The site on ribonuclease H from Coemansia guatemalensis poses a problem of mixed chemistry. Valines from helix and strand lie among charged and polar side chains, beside a strand whose backbone offers hydrogen bonds. A binder has to cover nonpolar surface without leaving polar groups stripped of water and unpaired.

Target sequence: MTIIYVDGSCVNVGTPNAVTAVGVYFGEGDRRNYSGKITGSIRDSNLAELEAVRRALIQLELDKPCDPNHLVIIRTDSQYAIDVVDKFSKAGARCPTSCCGVEYEIANDIVMRVRNLRCQVTLEKVRTNGGNTDHSMAHNLAIAAARA

Starting binder, a 65-residue helical minibinder: QISGLAILSRIDVVKRGSGELNDENLRRWYRMLKEAYDNEAHKEFKKELDEALAELERRIKEREQ

All structures and changes in binding described here are computed, and none is measured. A script chooses the swaps, and each mutant is built on the running best and compared with it. Binder positions end at 65, so every higher number belongs to the target.

## Mutant 1: A6M, N22H

Within the binder, A6M with N22H leaves predicted affinity about the same. In helix 1, A6 only grazes target V121 and T122, whereas methionine rests against T122. In the loop, H22 keeps the backbone hydrogen bond to target N69 but loses the side-chain one. Gain and loss may cancel, and the starting design remains the running best.

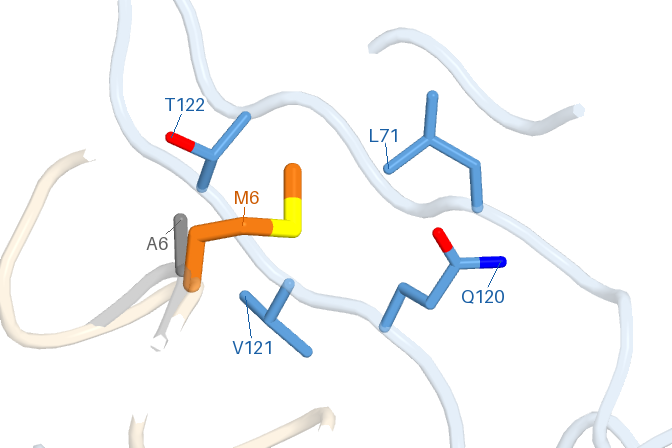
A6M near target L71, Q120, V121 and T122, with the old side chain gray, the new one orange and target residues blue. Each close-up shows one of several predicted models, with close polar atoms joined by dashes; the text follows the consensus of the predictions, so the two can differ.

## Mutant 2: L5Q, N22Q

The predicted effect of L5Q with N22Q is strongly unfavorable. L5, in helix 1, packs against target V85 and V114, but glutamine holds no lasting contact. The binder adopts a different pose, with Q22 away from N69. A polar amide probably suits the valines poorly, though either swap could cause the move. Neither is kept.

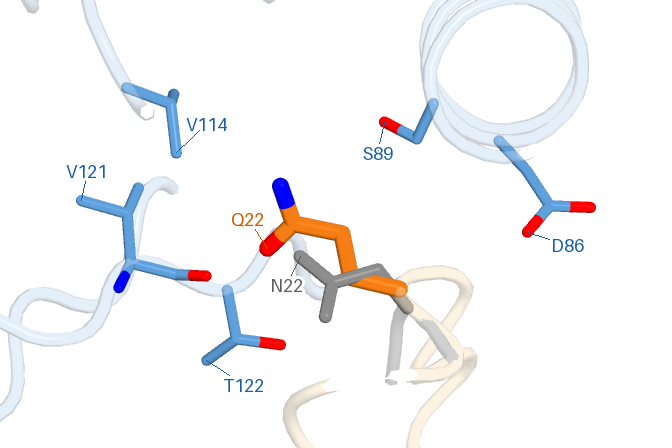
N22Q with target D86, S89, V114, V121 and T122, the old binder laid onto the new pose.

## Mutant 3: L5F, L21F

L5F and L21F in the binder greatly weaken modelled binding. F5 retains target V85 and V114 and reaches I110 and strand residues V121 to L123, while loop residue 21 still leans on P68. The longer contact list does not explain the loss, although hydrogen bonds from residue 5 to S89 and from the N22 side chain to N69 disappear. The pair is discarded.

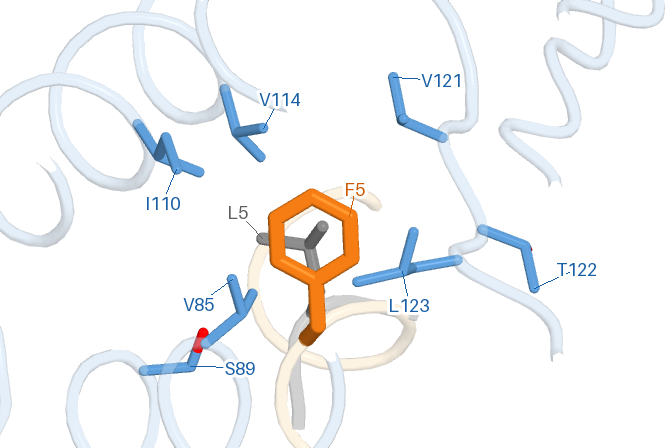
L5F among target V85, I110, V114, V121 and L123.

## Mutant 4: A6Y, L8I

With A6Y and L8I, predicted binding is diminished. Y6 settles on target T122, and I8, also in helix 1, adds S89 to leucine's contact with R115. Binder A41 and E44, however, lose their hold on K90. Isoleucine's branching near the backbone may nudge the helix, but the swaps cannot be separated, and both are dropped.

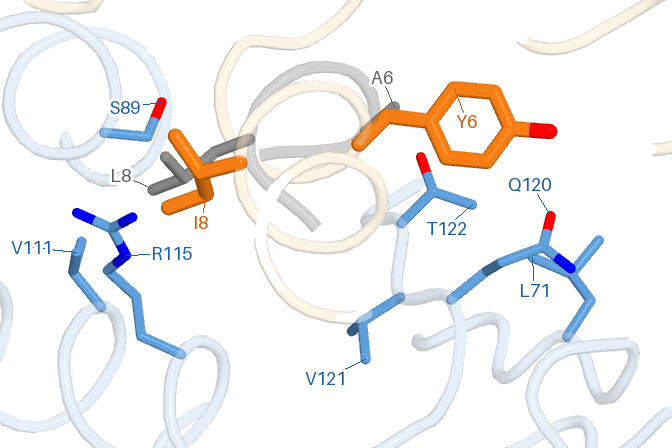
L8I and A6Y with target S89, V111, R115 and T122.

## Mutant 5: L8Y, S9F

My read on L8Y with S9F is a probable large loss in predicted affinity. The model cannot place this binder reliably. S9, in helix 1, had hydrogen-bonded to the backbone of target V121. Phenylalanine lacks that hydroxyl and needs far more room, a plausible cause, although Y8 adds bulk too. The running best stands.

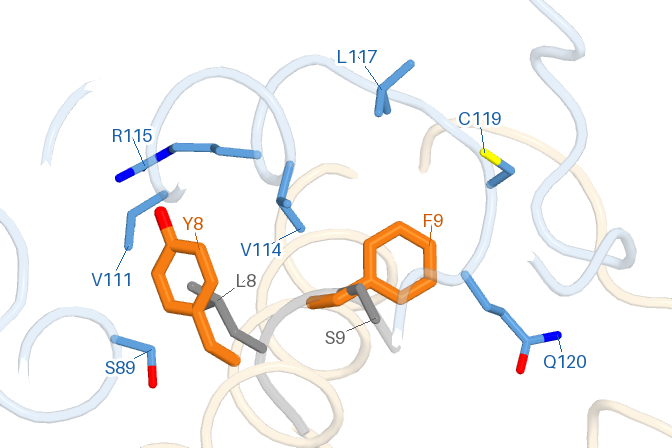
S9F and L8Y with target V111, V114, R115, C119 and Q120.

## Mutant 6: R10S, L21T, F45N

The R10S, L21T, F45N variant is predicted to bind far more weakly than the running best. No trustworthy pose emerges. Previously R10 in helix 1 hydrogen-bonded to target Q120, L21 covered P68, and F45 in helix 3 lay on S89 and K90. Smaller polar residues presumably weaken several supports at once, and none is retained.

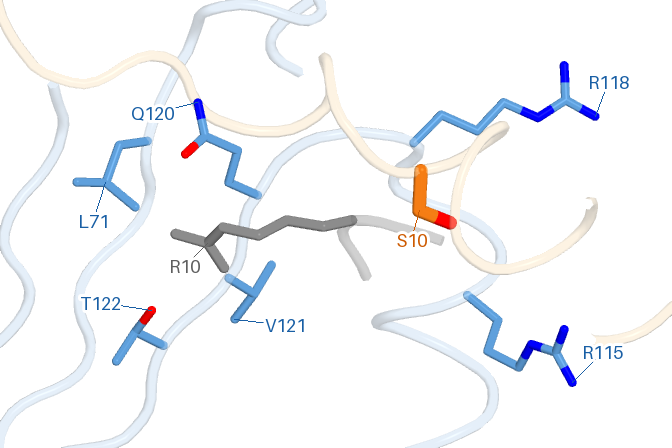
R10S near target Q120, V121 and T122, the mutant laid onto the earlier pose.

## Mutant 7: L5R, E44D

Together, L5R and E44D sharply decrease computed affinity. The binder's position becomes uncertain. Arginine would bring a charge to target V85 and V114, where leucine sat, while aspartate shortens the helix 3 side chain touching K90. Burying the charge seems the likelier cost. Both swaps are set aside.

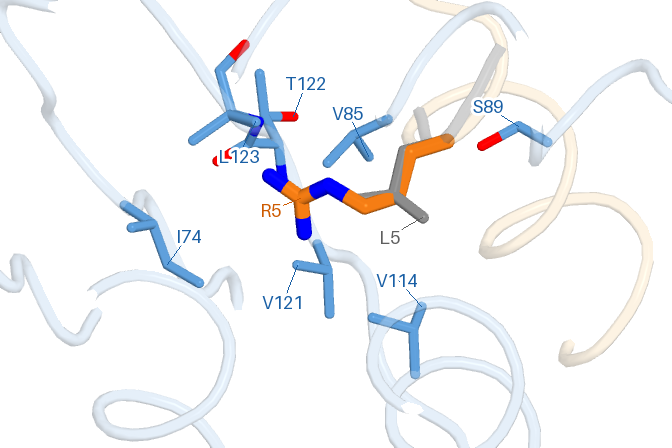
L5R near target V85, V114, V121 and L123, the mutant laid onto the earlier pose.

## Mutant 8: L8D, A41E, E44D

For L8D, A41E and E44D, the predicted effect is heavily unfavorable. Again there is no dependable pose. Acids might seem natural partners for target R115 and K90, but D8 gives up the nonpolar surface that leucine laid against R115. Loop residue A41 had bonded to K90 through its backbone. Blame cannot be assigned, and nothing carries forward.

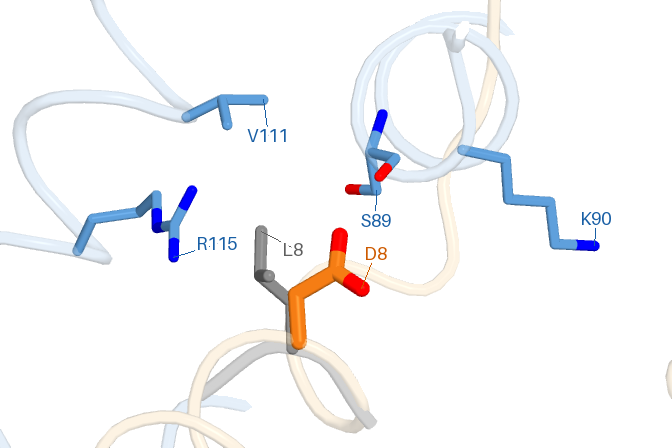
L8D near target S89, V111 and R115, the mutant laid onto the earlier pose.

## Mutant 9: G4A, L5H

G4A and L5H markedly weaken predicted binding. No convincing complex forms in the model. Alanine adds a methyl where the helix 1 backbone bonds to target D86, and histidine brings polar nitrogens to leucine's valine partners. I suspect the histidine, given the other polar residues tried there. The running best is unchanged.

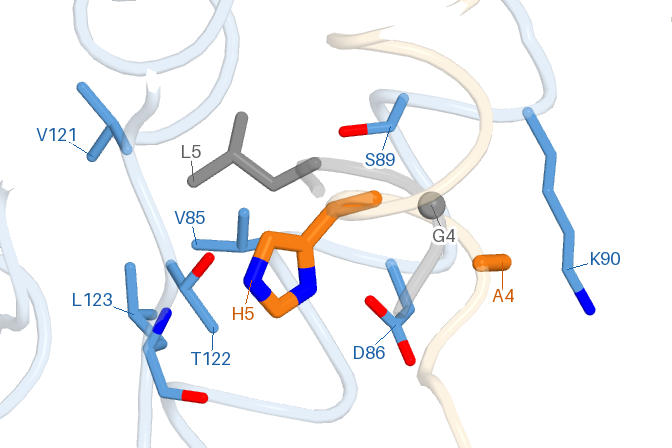
L5H and G4A with target V85, D86, S89 and V121.

## Mutant 10: L8F, E48D

With L8F and E48D, modelled binding is enhanced. Where leucine packed only on target R115, F8 also covers S89, V111 and V114. Residue 48, in helix 3, has no persistent target contact before or after. The flat nonpolar ring is therefore the likely source of the gain, though it is not tested alone. Both swaps enter the running best.

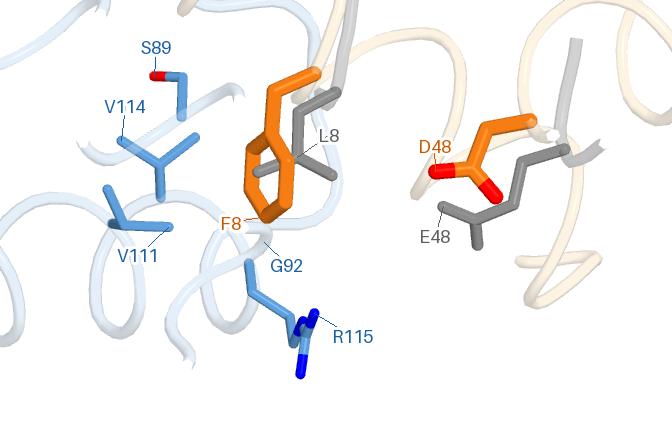
L8F and E48D with target S89, V111, V114 and R115.

## Mutant 11: L5Q, E44Q

I read L5Q with E44Q as a steep drop in expected affinity. The model settles on no reliable placement. L5 had been touching target V85, V114 and V121, and glutamine again replaces hydrocarbon with an amide. Q44 also removes a negative charge beside K90. Neither swap stays.

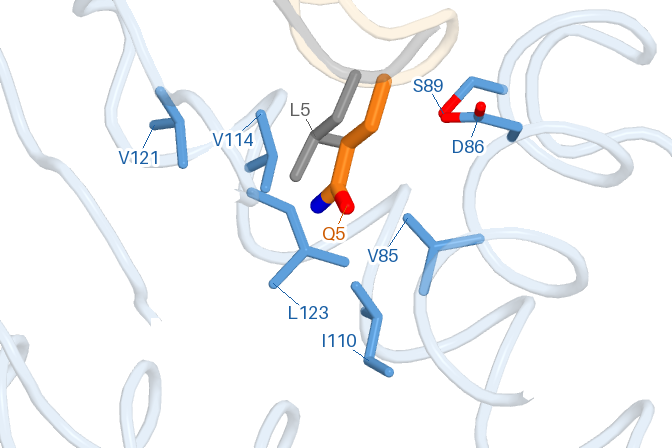
L5Q near target V85, V114 and V121, the mutant laid onto the earlier pose.

## Mutant 12: F8W, F45T

Set against the running best, F8W with F45T is a much weaker predicted binder. W8 merely brushes target S89, V111 and R115, suggesting that the larger ring cannot seat as phenylalanine does. T45 trades packing on S89 and K90 for a hydrogen bond to the K90 backbone. Both phenylalanines remain in the running best.

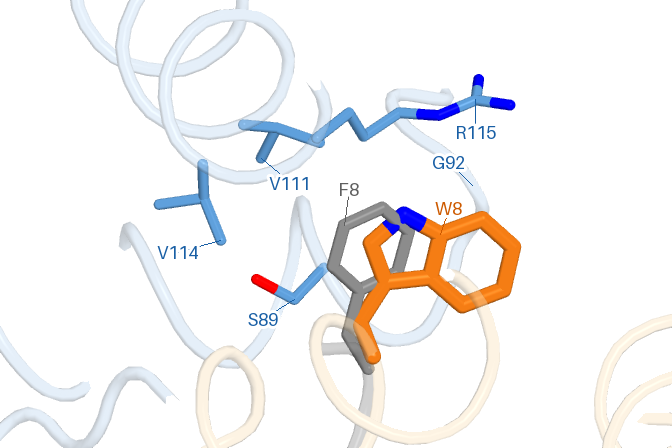
F8W with target S89, V111, V114 and R115.

## Mutant 13: V13I, N22T, W29I

Combining V13I, N22T and W29I increases predicted affinity. In helix 1, the extra carbon of I13 extends its packing from target R118 and C119 to P68 and Q120. T22 preserves the hydrogen bonds to N69. I29, in helix 2, still touches Q120 but cannot hydrogen-bond to it as tryptophan did. Binder R10 moves its bonding from Q120 to T122 and the V121 backbone. Fuller packing at 13 may contribute, and all three swaps join the running best.

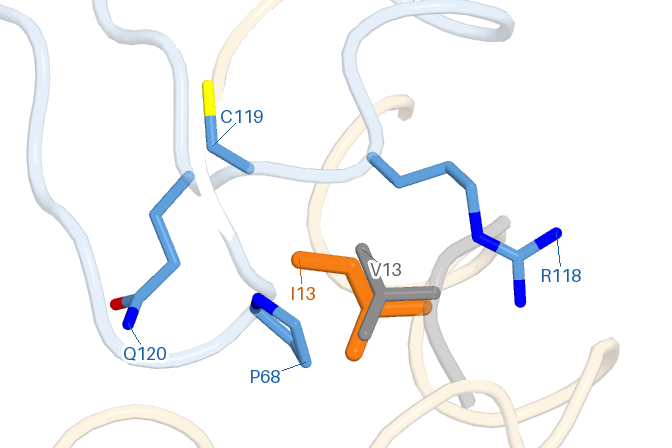
V13I with target P68, R118, C119 and Q120.

## Mutant 14: L5F, I13A

The computed effect of L5F with I13A is unfavorable. F5 again spreads over more of the target, but A13 loses hold of P68 and of R118 to Q120. The salt bridge from binder D12 to R115 also goes. Lost packing at 13 is a reasonable explanation, though the ring may cost something too. The pair is dropped.

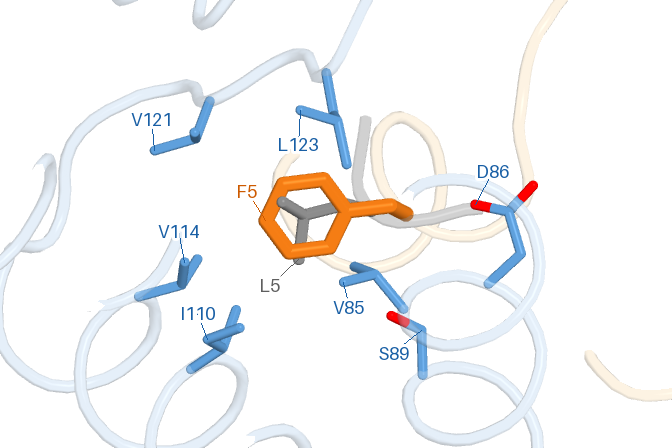
L5F with target V85, D86, I110, V114, V121 and L123.

## Mutant 15: S3N, L5R

S3N and L5R severely weaken modelled binding. The pose is unresolved. S3, in the loop before helix 1, had hydrogen-bonded to the backbone of target L123, which asparagine may not reproduce. Arginine at 5 accompanies a large loss with a different partner swap as well, implicating charge among the valines. Neither is adopted.

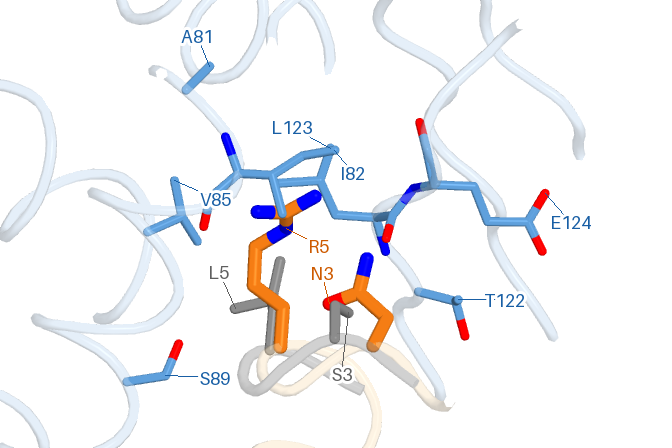
L5R and S3N near target V85, T122 and L123, the mutant laid onto the earlier pose.

## Mutant 16: S3P, R16W, N25F

With S3P, R16W and N25F, predicted binding is greatly diminished. P3 loses the bond to target L123. In helix 1, W16 touches V114 instead of bonding to the R115 backbone. In helix 2, F25 packs on N69 and Q120 but forfeits asparagine's hydrogen bonds to them. The pose shifts, so lost polar anchors may outweigh relief from R16's like-charge neighbors, R115 and R118. The running best holds.

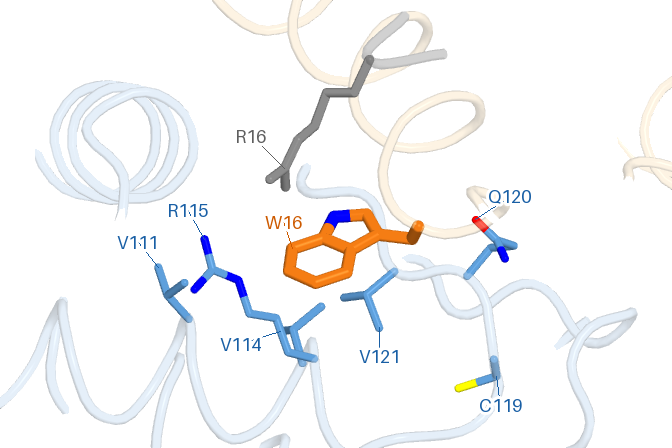
R16W with target V111, V114 and R115, the old binder laid onto the new pose.

## Mutant 17: D12Q, G17Y

My read on D12Q with G17Y is a probable gain in predicted affinity. Both lie in helix 1. Q12 gives up the salt bridge to target R115 but still packs against it. Y17 reaches P68 and R118, where glycine made no lasting contact. Aromatic rings often lie well on proline and arginine, which could explain the gain, and replacing glycine may also steady the helix. This becomes the running best.

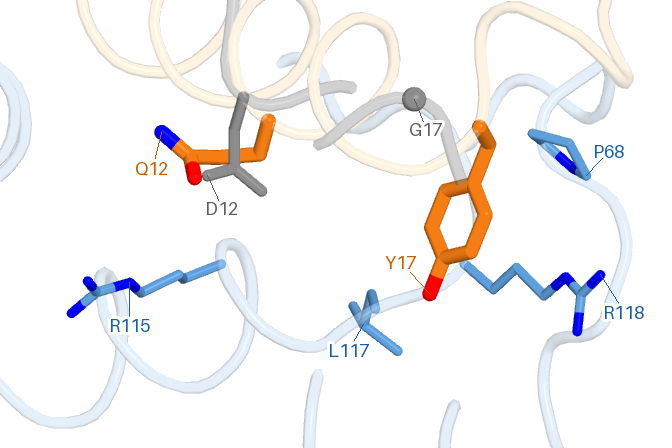
G17Y and D12Q with target P68, R115 and R118.

## Mutant 18: G4A, E44D

The G4A, E44D variant is about equivalent to the running best in predicted binding. A4 keeps the backbone bond to target D86 and adds packing on D86 and K90, while D44 forms a salt bridge with K90. Binder A41 loses its bond to K90, and F45 leaves S89. The swaps are not kept, but their tolerance here points toward their partner swaps as the trouble in mutants 7 to 9.

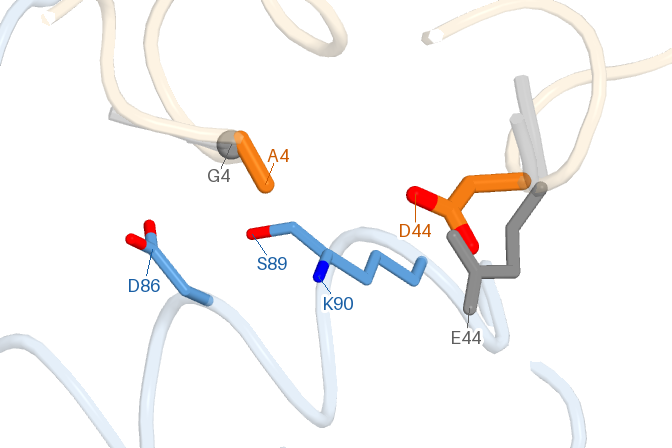
G4A and E44D with target D86, S89 and K90.

## The resulting design

The overall best is mutant 17, carrying L8F, D12Q, V13I, G17Y, N22T, W29I and E48D. It is predicted to bind far better than the start, with a confidently modelled interface.

Final binder: QISGLAIFSRIQIVKRYSGELTDENLRRIYRMLKEAYDNEAHKEFKKDLDEALAELERRIKEREQ

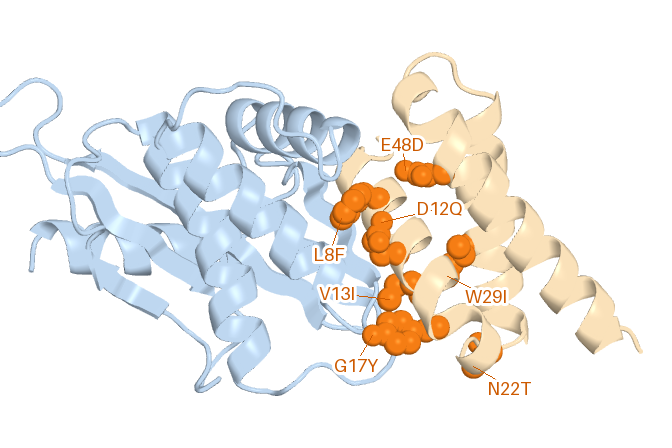
The final complex, with the target pale blue, the binder pale orange and side chains that differ from the start as orange spheres.

## What this target wants

The predictions favor a binder whose first helix carries the interface through well-fitted nonpolar side chains. They favor leucine at 5 against target V85, V114 and L123, phenylalanine at 8 across S89, V111, V114 and R115, isoleucine at 13 beside P68 and R118 to Q120, and tyrosine at 17 on P68 and R118. Because swaps come in groups, these individual preferences are inferences.

Around that core, the favored design keeps hydrogen bonds from binder S3, S9 and R10 to the target strand, from R16 to the R115 backbone, and from T22 and N25 to N69. Binder F45 and E44 cover target K90. A salt bridge from position 12 appears dispensable, and alanine at 4 with aspartate at 44 is tolerated.

The predictions argue most consistently against polar or charged residues at 5, and even phenylalanine there appears only in losing mutants. They also discourage aspartate, tyrosine or tryptophan at 8, small side chains at 13 and 45, and rings in place of hydrogen-bonding residues at 9, 16 and 25. Extra contacts alone do not ensure a predicted gain, and the favored side chains seem to be those that fill available space while leaving the pose intact.